# Mutating a minibinder against an Alicyclobacillus flagellar operon protein

The target is a flagellar operon protein of the TIGR03826 family from Alicyclobacillus.

Target sequence: MPFANCRRCGRLFNRVGRDICPACVAEEERAFIKVRDHLRQHPNVTITELAEATGVDAGIILEMIRDGRLVVRGYPNMFYPCERCGQPVQQGRYCARCADELSQELRRASQTLSDRVRGTRGHGYFISGQGTGQGPNE

Starting binder: QSARALLRYASRLFESAFLARRLGRFTPRMREAEERADRWLREREGIPVPEALRRRPARPGSPEARAAIRFFRELRRRAAQ

A model of the two together, with the target as the first chain:
Amino acid sequence: MPFANCRRCGRLFNRVGRDICPACVAEEERAFIKVRDHLRQHPNVTITELAEATGVDAGIILEMIRDGRLVVRGYPNMFYPCERCGQPVQQGRYCARCADELSQELRRASQTLSDRVRGTRGHGYFISGQGTGQGPNE
Amino acid sequence: QSARALLRYASRLFESAFLARRLGRFTPRMREAEERADRWLREREGIPVPEALRRRPARPGSPEARAAIRFFRELRRRAAQ
């Protein structure tokens, strides 16, 4: 059953790709044009001011940034919160520090799962068969 | 200068917190950062943070959104001096 509730408006629709319905997709396209054009004409606005001026919800503007459609890097006042620590950022969901922390957490979790499945030990336990063709490397 | 950089940071921080409240994603870490900046602004700059910035929803055109914009602009204005 491909029906799902639209994440934006809650209506049931036949989902073929995105998690919002075609009507909400159309609204996003029109909203994007307004937001992009206003920001280009008024490069010193904040996200709050941009939302006020265009009538586009700040949450929708943040989705445009997250999806890579609206690039705000370089605009002096276009900042929003890191989803983990709240520090102001201009791209993505996380500041550089939190992104690094999450990457380390994911690598450790992946390594732990891999170690359990394969029984692989730490670096010091890999032997000459570790890599076909591994020669001495100075 | 250090004070100007902190005023710019404070403007960005309070707007980020305001957005987080509007989106229902305000966190304890954000509260802590906001409280530190609030204390600094009061003690060093004599600038009170408007209560309107702490109210949960701020729709376009609301008194809360307008008050927030005025406050962010004032911090930026001070940072430019």

All structures and binding outcomes here come from a predictive model, and none is measured.

## Variant 1

S16→P, M30→A and A33→F together send computed binding sharply down. In the parent sequence, binder S16 on helix 1 rests against target P81. On helix 2, binder M30 covers target C85 and G86, and binder A33 grazes target Q87. The variant cannot be placed reliably. Proline may disrupt helix 1, but shortening residue 30 or enlarging residue 33 could also contribute.

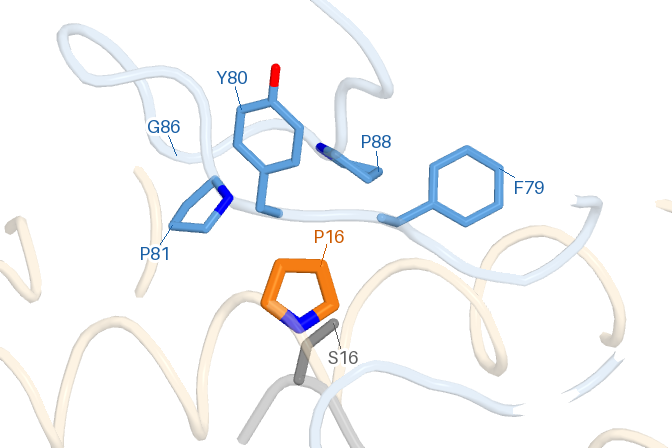
S16→P near target F79, P81 and P88, with the old side chain gray, the new one orange and target residues blue. The close-ups each come from a single predicted structure, whose polar contacts are dashed; the text counts only contacts that most of the models share.

## Variant 2

R12→M with R25→H is expected to hurt. On binder helix 1, methionine lies against target F79 and P88 as arginine does, while the loop histidine gives up a faint contact with target E83. Binder Y9 also leaves target P88, and binder L23 leaves target L62. These lost nonpolar contacts may account for the decline.

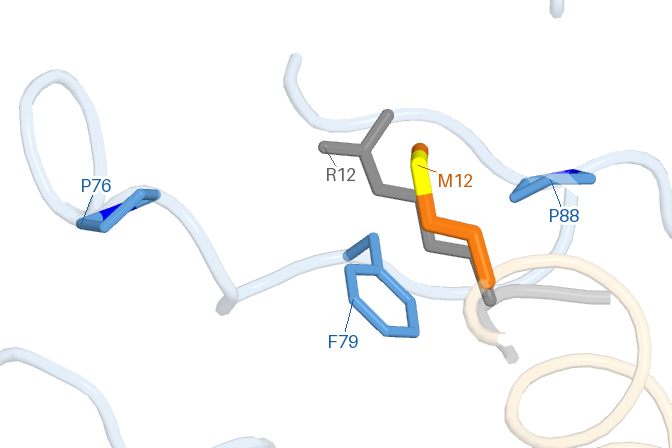
R12→M beside target P76, F79 and P88.

## Variant 3

With S16→Y, R29→L and R73→H, predicted affinity falls steeply. No dependable complex emerges, so only the old contacts offer clues. Tyrosine may be too bulky for the serine's place beside target P81. The binder also loses R73 on helix 3, which forms a salt bridge with target E49. Removing binder R29 could ease repulsion from target R84, but any such relief is outweighed.

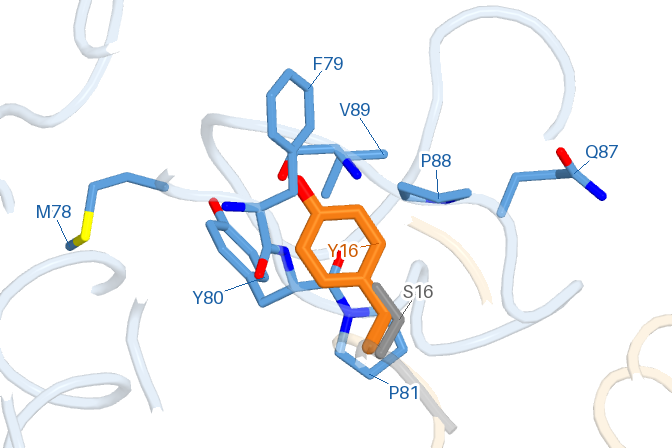
S16→Y, overlaid on the parent's pose, among target F79, Y80, P81 and P88.

## Variant 4

A17→L and R22→Y, both on helix 1, give a predicted gain. Binder A17 has no lasting target contact, whereas leucine reaches target G86. Binder Y22 replaces a salt bridge to target D57 with a hydrogen bond and lies against target D57 and A58. Binder R12 and T27 also gain hydrogen bonds to the backbones of target P76 and R84, respectively. A closer fit probably helps, though neither mutation can be credited separately. This variant becomes the parent sequence.

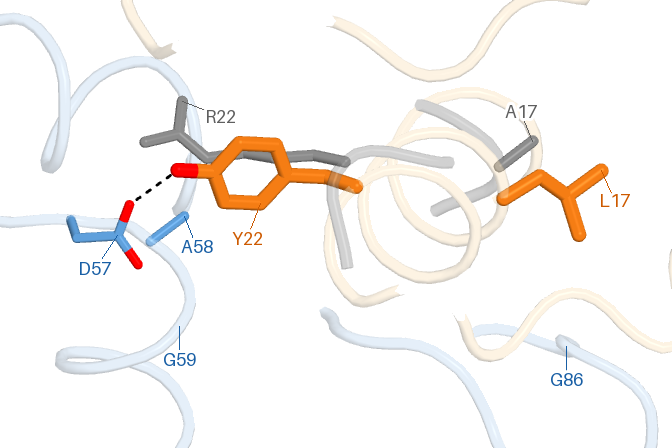
R22→Y and A17→L with target D57, A58, G59 and G86.

## Variant 5

Computed binding goes through a helix 3 test with F72→Y, R73→H and R76→D, and it drops. Both binder arginines form salt bridges with target E49 in the parent sequence. Binder H73 offers a hydrogen bond instead, D76 makes no sustained contact, and Y72 only brushes target T48. Losing positive charge beside the target's glutamate is a likely cause.

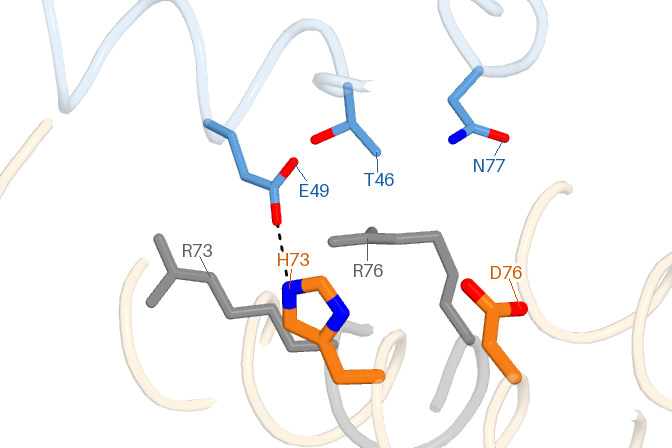
R73→H and R76→D near target T46, E49 and N77.

## Variant 6

L19→R with Y22→K is predicted to destabilize the complex severely. Binder L19 sits among target I47, Y80 and P81, and binder Y22 hydrogen-bonds to target D57. The variant has no trustworthy binding mode, plausibly because a charge is costly to bury in the leucine's largely nonpolar site. Losing the tyrosine may add to the damage.

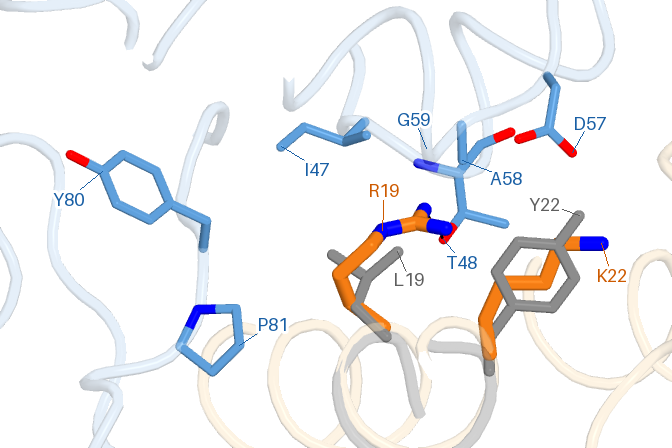
L19→R and Y22→K with target I47, D57, Y80 and P81.

## Variant 7

R12→M and L23→E leave predicted affinity about level. Binder M12 stays against target F79 and P88 but lacks arginine's hydrogen bond to the target P76 backbone. Further along helix 1, binder E23 meets target L62 and forms a salt bridge with target R66. Binder R8 gains a hydrogen bond to target N77, while binder L13 leaves target P88. Gains and losses appear to cancel, and the parent sequence stays.

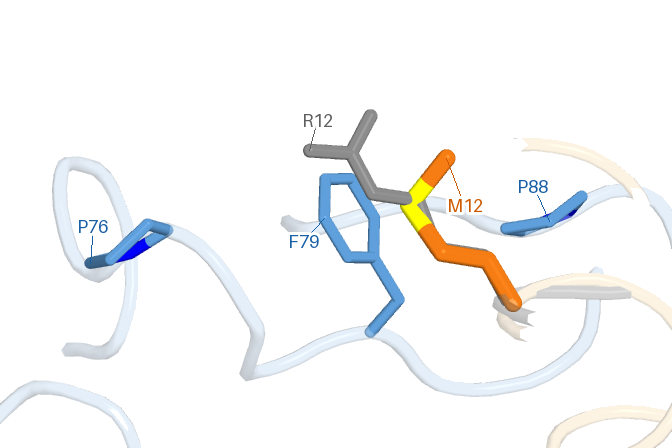
R12→M next to target P76, F79 and P88.

## Variant 8

S16→N with R73→Y brings a large predicted loss. Binder N16 keeps the serine's neighbours and adds a hydrogen bond to the target Y80 backbone, but binder A20 loses target P81. Binder Y73 trades the salt bridge with target E49 for a hydrogen bond. Crowding at position 16, the lost charge pair, or both could be responsible.

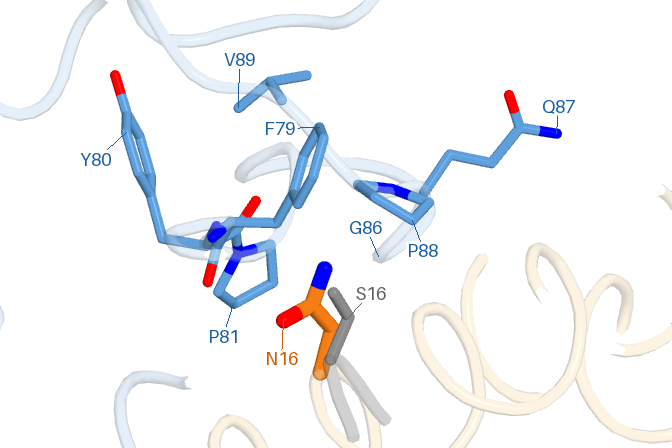
S16→N among target F79, Y80, P81 and P88.

## Variant 9

After L19→E and M30→L, computed binding goes far down, and the binder finds no reliable placement. Glutamate would put a charge against target I47, Y80 and P81, so, as in variant 6, a preference for nonpolar chemistry is plausible. Replacing binder M30 may also disturb its fit against target E83, C85 and G86.

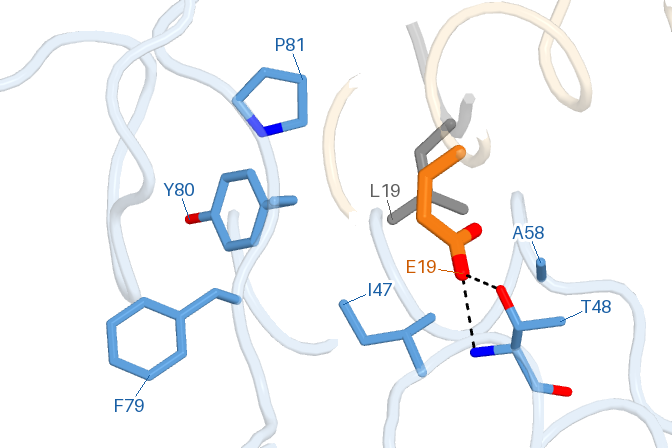
L19→E near target I47, T48, Y80 and P81.

## Variant 10

L13→A with L23→D is expected to hurt badly. Binder D23 forms a salt bridge with target R66, as glutamate does in variant 7. Binder A13, however, hardly reaches target P88, and nearby binder Y9 and R12 lose their hydrogen bonds to target Q87 and P76. This suggests that the early part of helix 1 loosens, although the shorter acid at position 23 may share the blame.

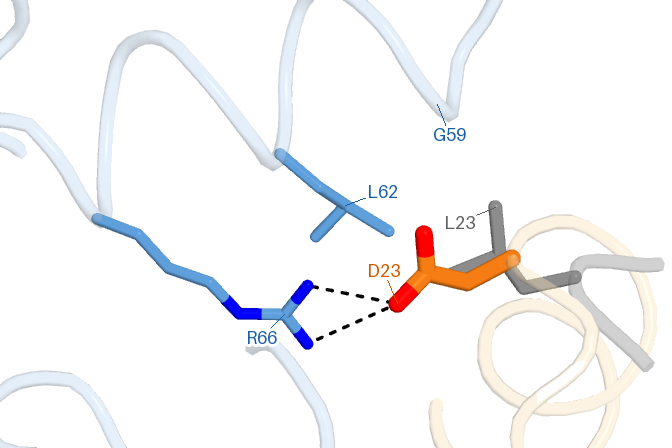
L23→D beside target G59, L62 and R66.

## Variant 11

Y9→W, Y22→Q and R76→Y make predicted affinity fall. Binder W9 still touches target P88 but loses the hydrogen bond to target Q87. Binder Q22 lets go of target D57, and binder Y76 cannot keep the salt bridge to target E49. A new hydrogen bond from binder S16 to the target G86 backbone apparently cannot offset these losses.

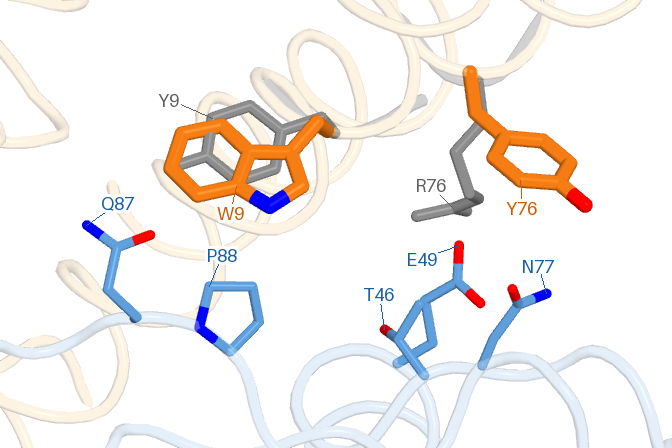
Y9→W and R76→Y with target E49, N77, Q87 and P88.

## Variant 12

With E15→D and R29→Y, computed binding is essentially unchanged. The shorter acid on binder helix 1 keeps the hydrogen bonds to target T46 and T48. Binder Y29 replaces a like-charge encounter with target R84 by a hydrogen bond, but gives up a salt bridge to target E101. The trade seems even, and neither mutation is kept.

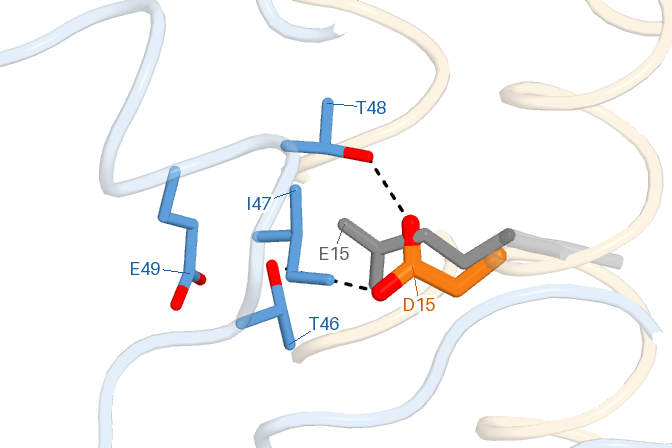
E15→D near target T46, I47, T48 and E49.

## Variant 13

F18→L and I69→M are predicted to destabilize the complex. Binder L18 loses the ring's light contact with target T48. On helix 3, binder M69 keeps target T48 but touches target E49 in place of E52, and binder L13 slips off target P88. Both replacements remain hydrophobic, so shape may matter, though these modest contact changes explain little.

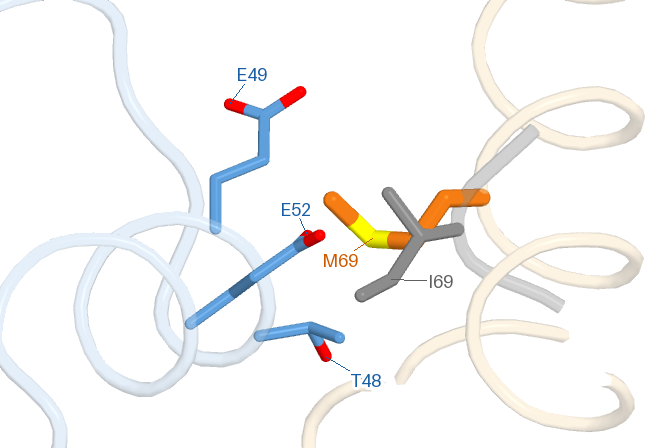
I69→M beside target T48, E49 and E52.

## Variant 14

With R12→M, L23→E and L53→A, predicted affinity rises. Binder M12 lies against target F79 and P88, giving up the hydrogen bond to target P76, and binder E23 pairs its charge with target R66, which leucine cannot do. Binder S16 moves from target P81 to P88 and hydrogen-bonds to the target G86 backbone.

Only L53→A separates this sequence from the neutral variant 7, so it appears to tip the balance in this background. Neither leucine nor alanine at this loop position holds a target contact, so any effect is presumably indirect. All three mutations enter the parent sequence.

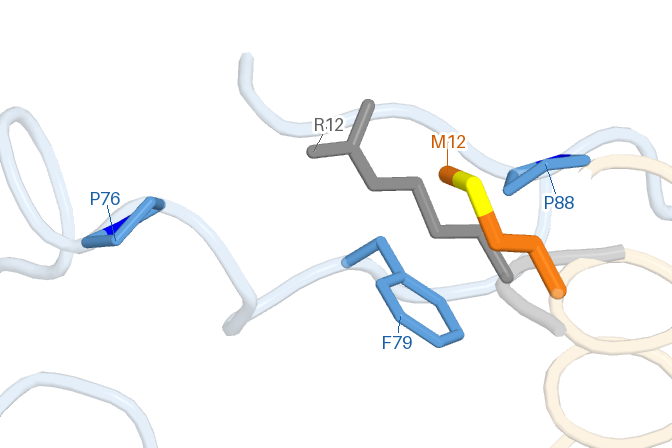
R12→M with target P76, F79 and P88.

## Variant 15

L19→M with T27→Y produces a large predicted loss. Binder M19 keeps target I47 and T48 but exchanges target L62 and P81 for F79. In the binder loop, Y27 spreads across target P81 and E83 through G86, hydrogen-bonding to the backbone of target C82 instead of R84. Meanwhile binder S16 and L17 lose target G86, and binder Y9 loses target P88. The tyrosine's broad contact may come at the expense of helix 1, or methionine may fit poorly.

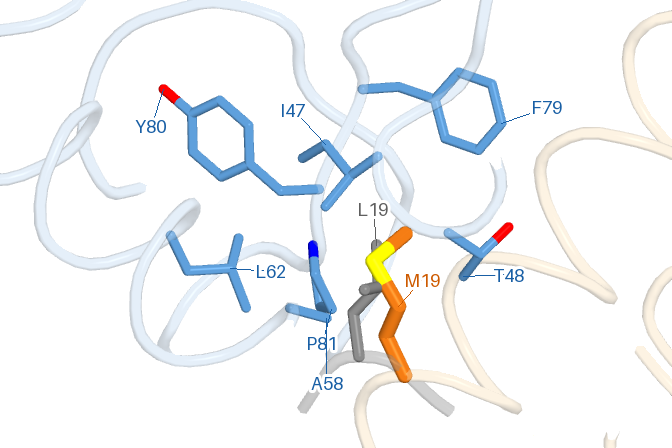
L19→M among target I47, T48, L62, F79 and P81.

## Variant 16

E15→R, P60→R and R73→M drive computed binding steeply down. The binder shifts, and none of the new residues stays in touch with the target. Gone are binder E15's hydrogen bonds to target T46 and T48, the loop proline's contact with target G55 and D57, and binder R73's salt bridge to target E49. Charge reversal at position 15 is a plausible contributor, but is not isolated.

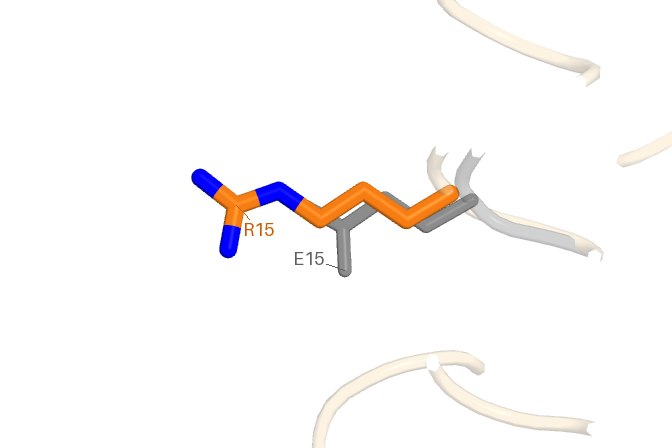
E15→R, with the parent binder overlaid on the new pose.

## The best design and what the predictions favor

Variant 14 is the best design, with predicted binding far above the start. It carries R12→M, A17→L, R22→Y, L23→E and L53→A.

Final binder: QSARALLRYASMLFESLFLARYEGRFTPRMREAEERADRWLREREGIPVPEAARRRPARPGSPEARAAIRFFRELRRRAAQ

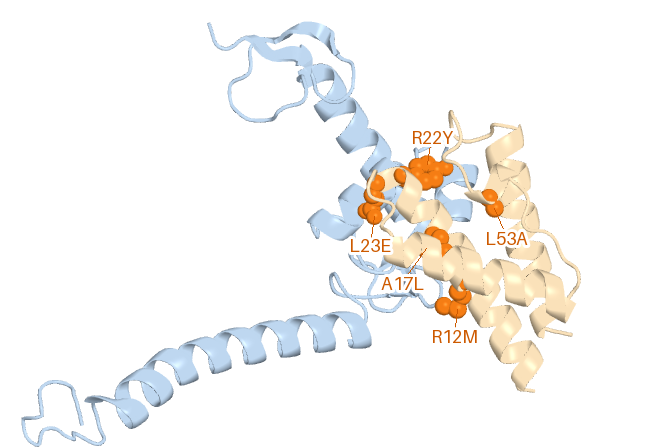
The final complex, with the target pale blue, the binder pale orange and side chains that differ from the start as orange spheres.

Because the mutations come in groups, preferences at single positions are inferences. Helix 1 carries most of the modelled interface. There the predictions favor leucine at binder position 19 against target I47, L62 and P81, a small serine at 16, and an acid at 15, either glutamate or aspartate, for target T46 and T48. Around these sit binder Y9 and L13 near target Q87, binder L17 on target G86, and binder Y22 along target D57 to G59. Binder M12 on target F79 and P88 and binder E23 opposite target R66 fit, but show a predicted gain only alongside A53.

Beyond helix 1, the predictions favor keeping binder T27 and M30 against the target loop around R84 and C85, binder I69 against target T48 and E52, and arginines at binder positions 73 and 76 for target E49. They disfavor variants with a charge at position 19, proline or larger residues at 16, a positive charge at 15, or fewer salt bridges to target E49. Extra contacts are unlikely to help if helix 1 loses its own in exchange.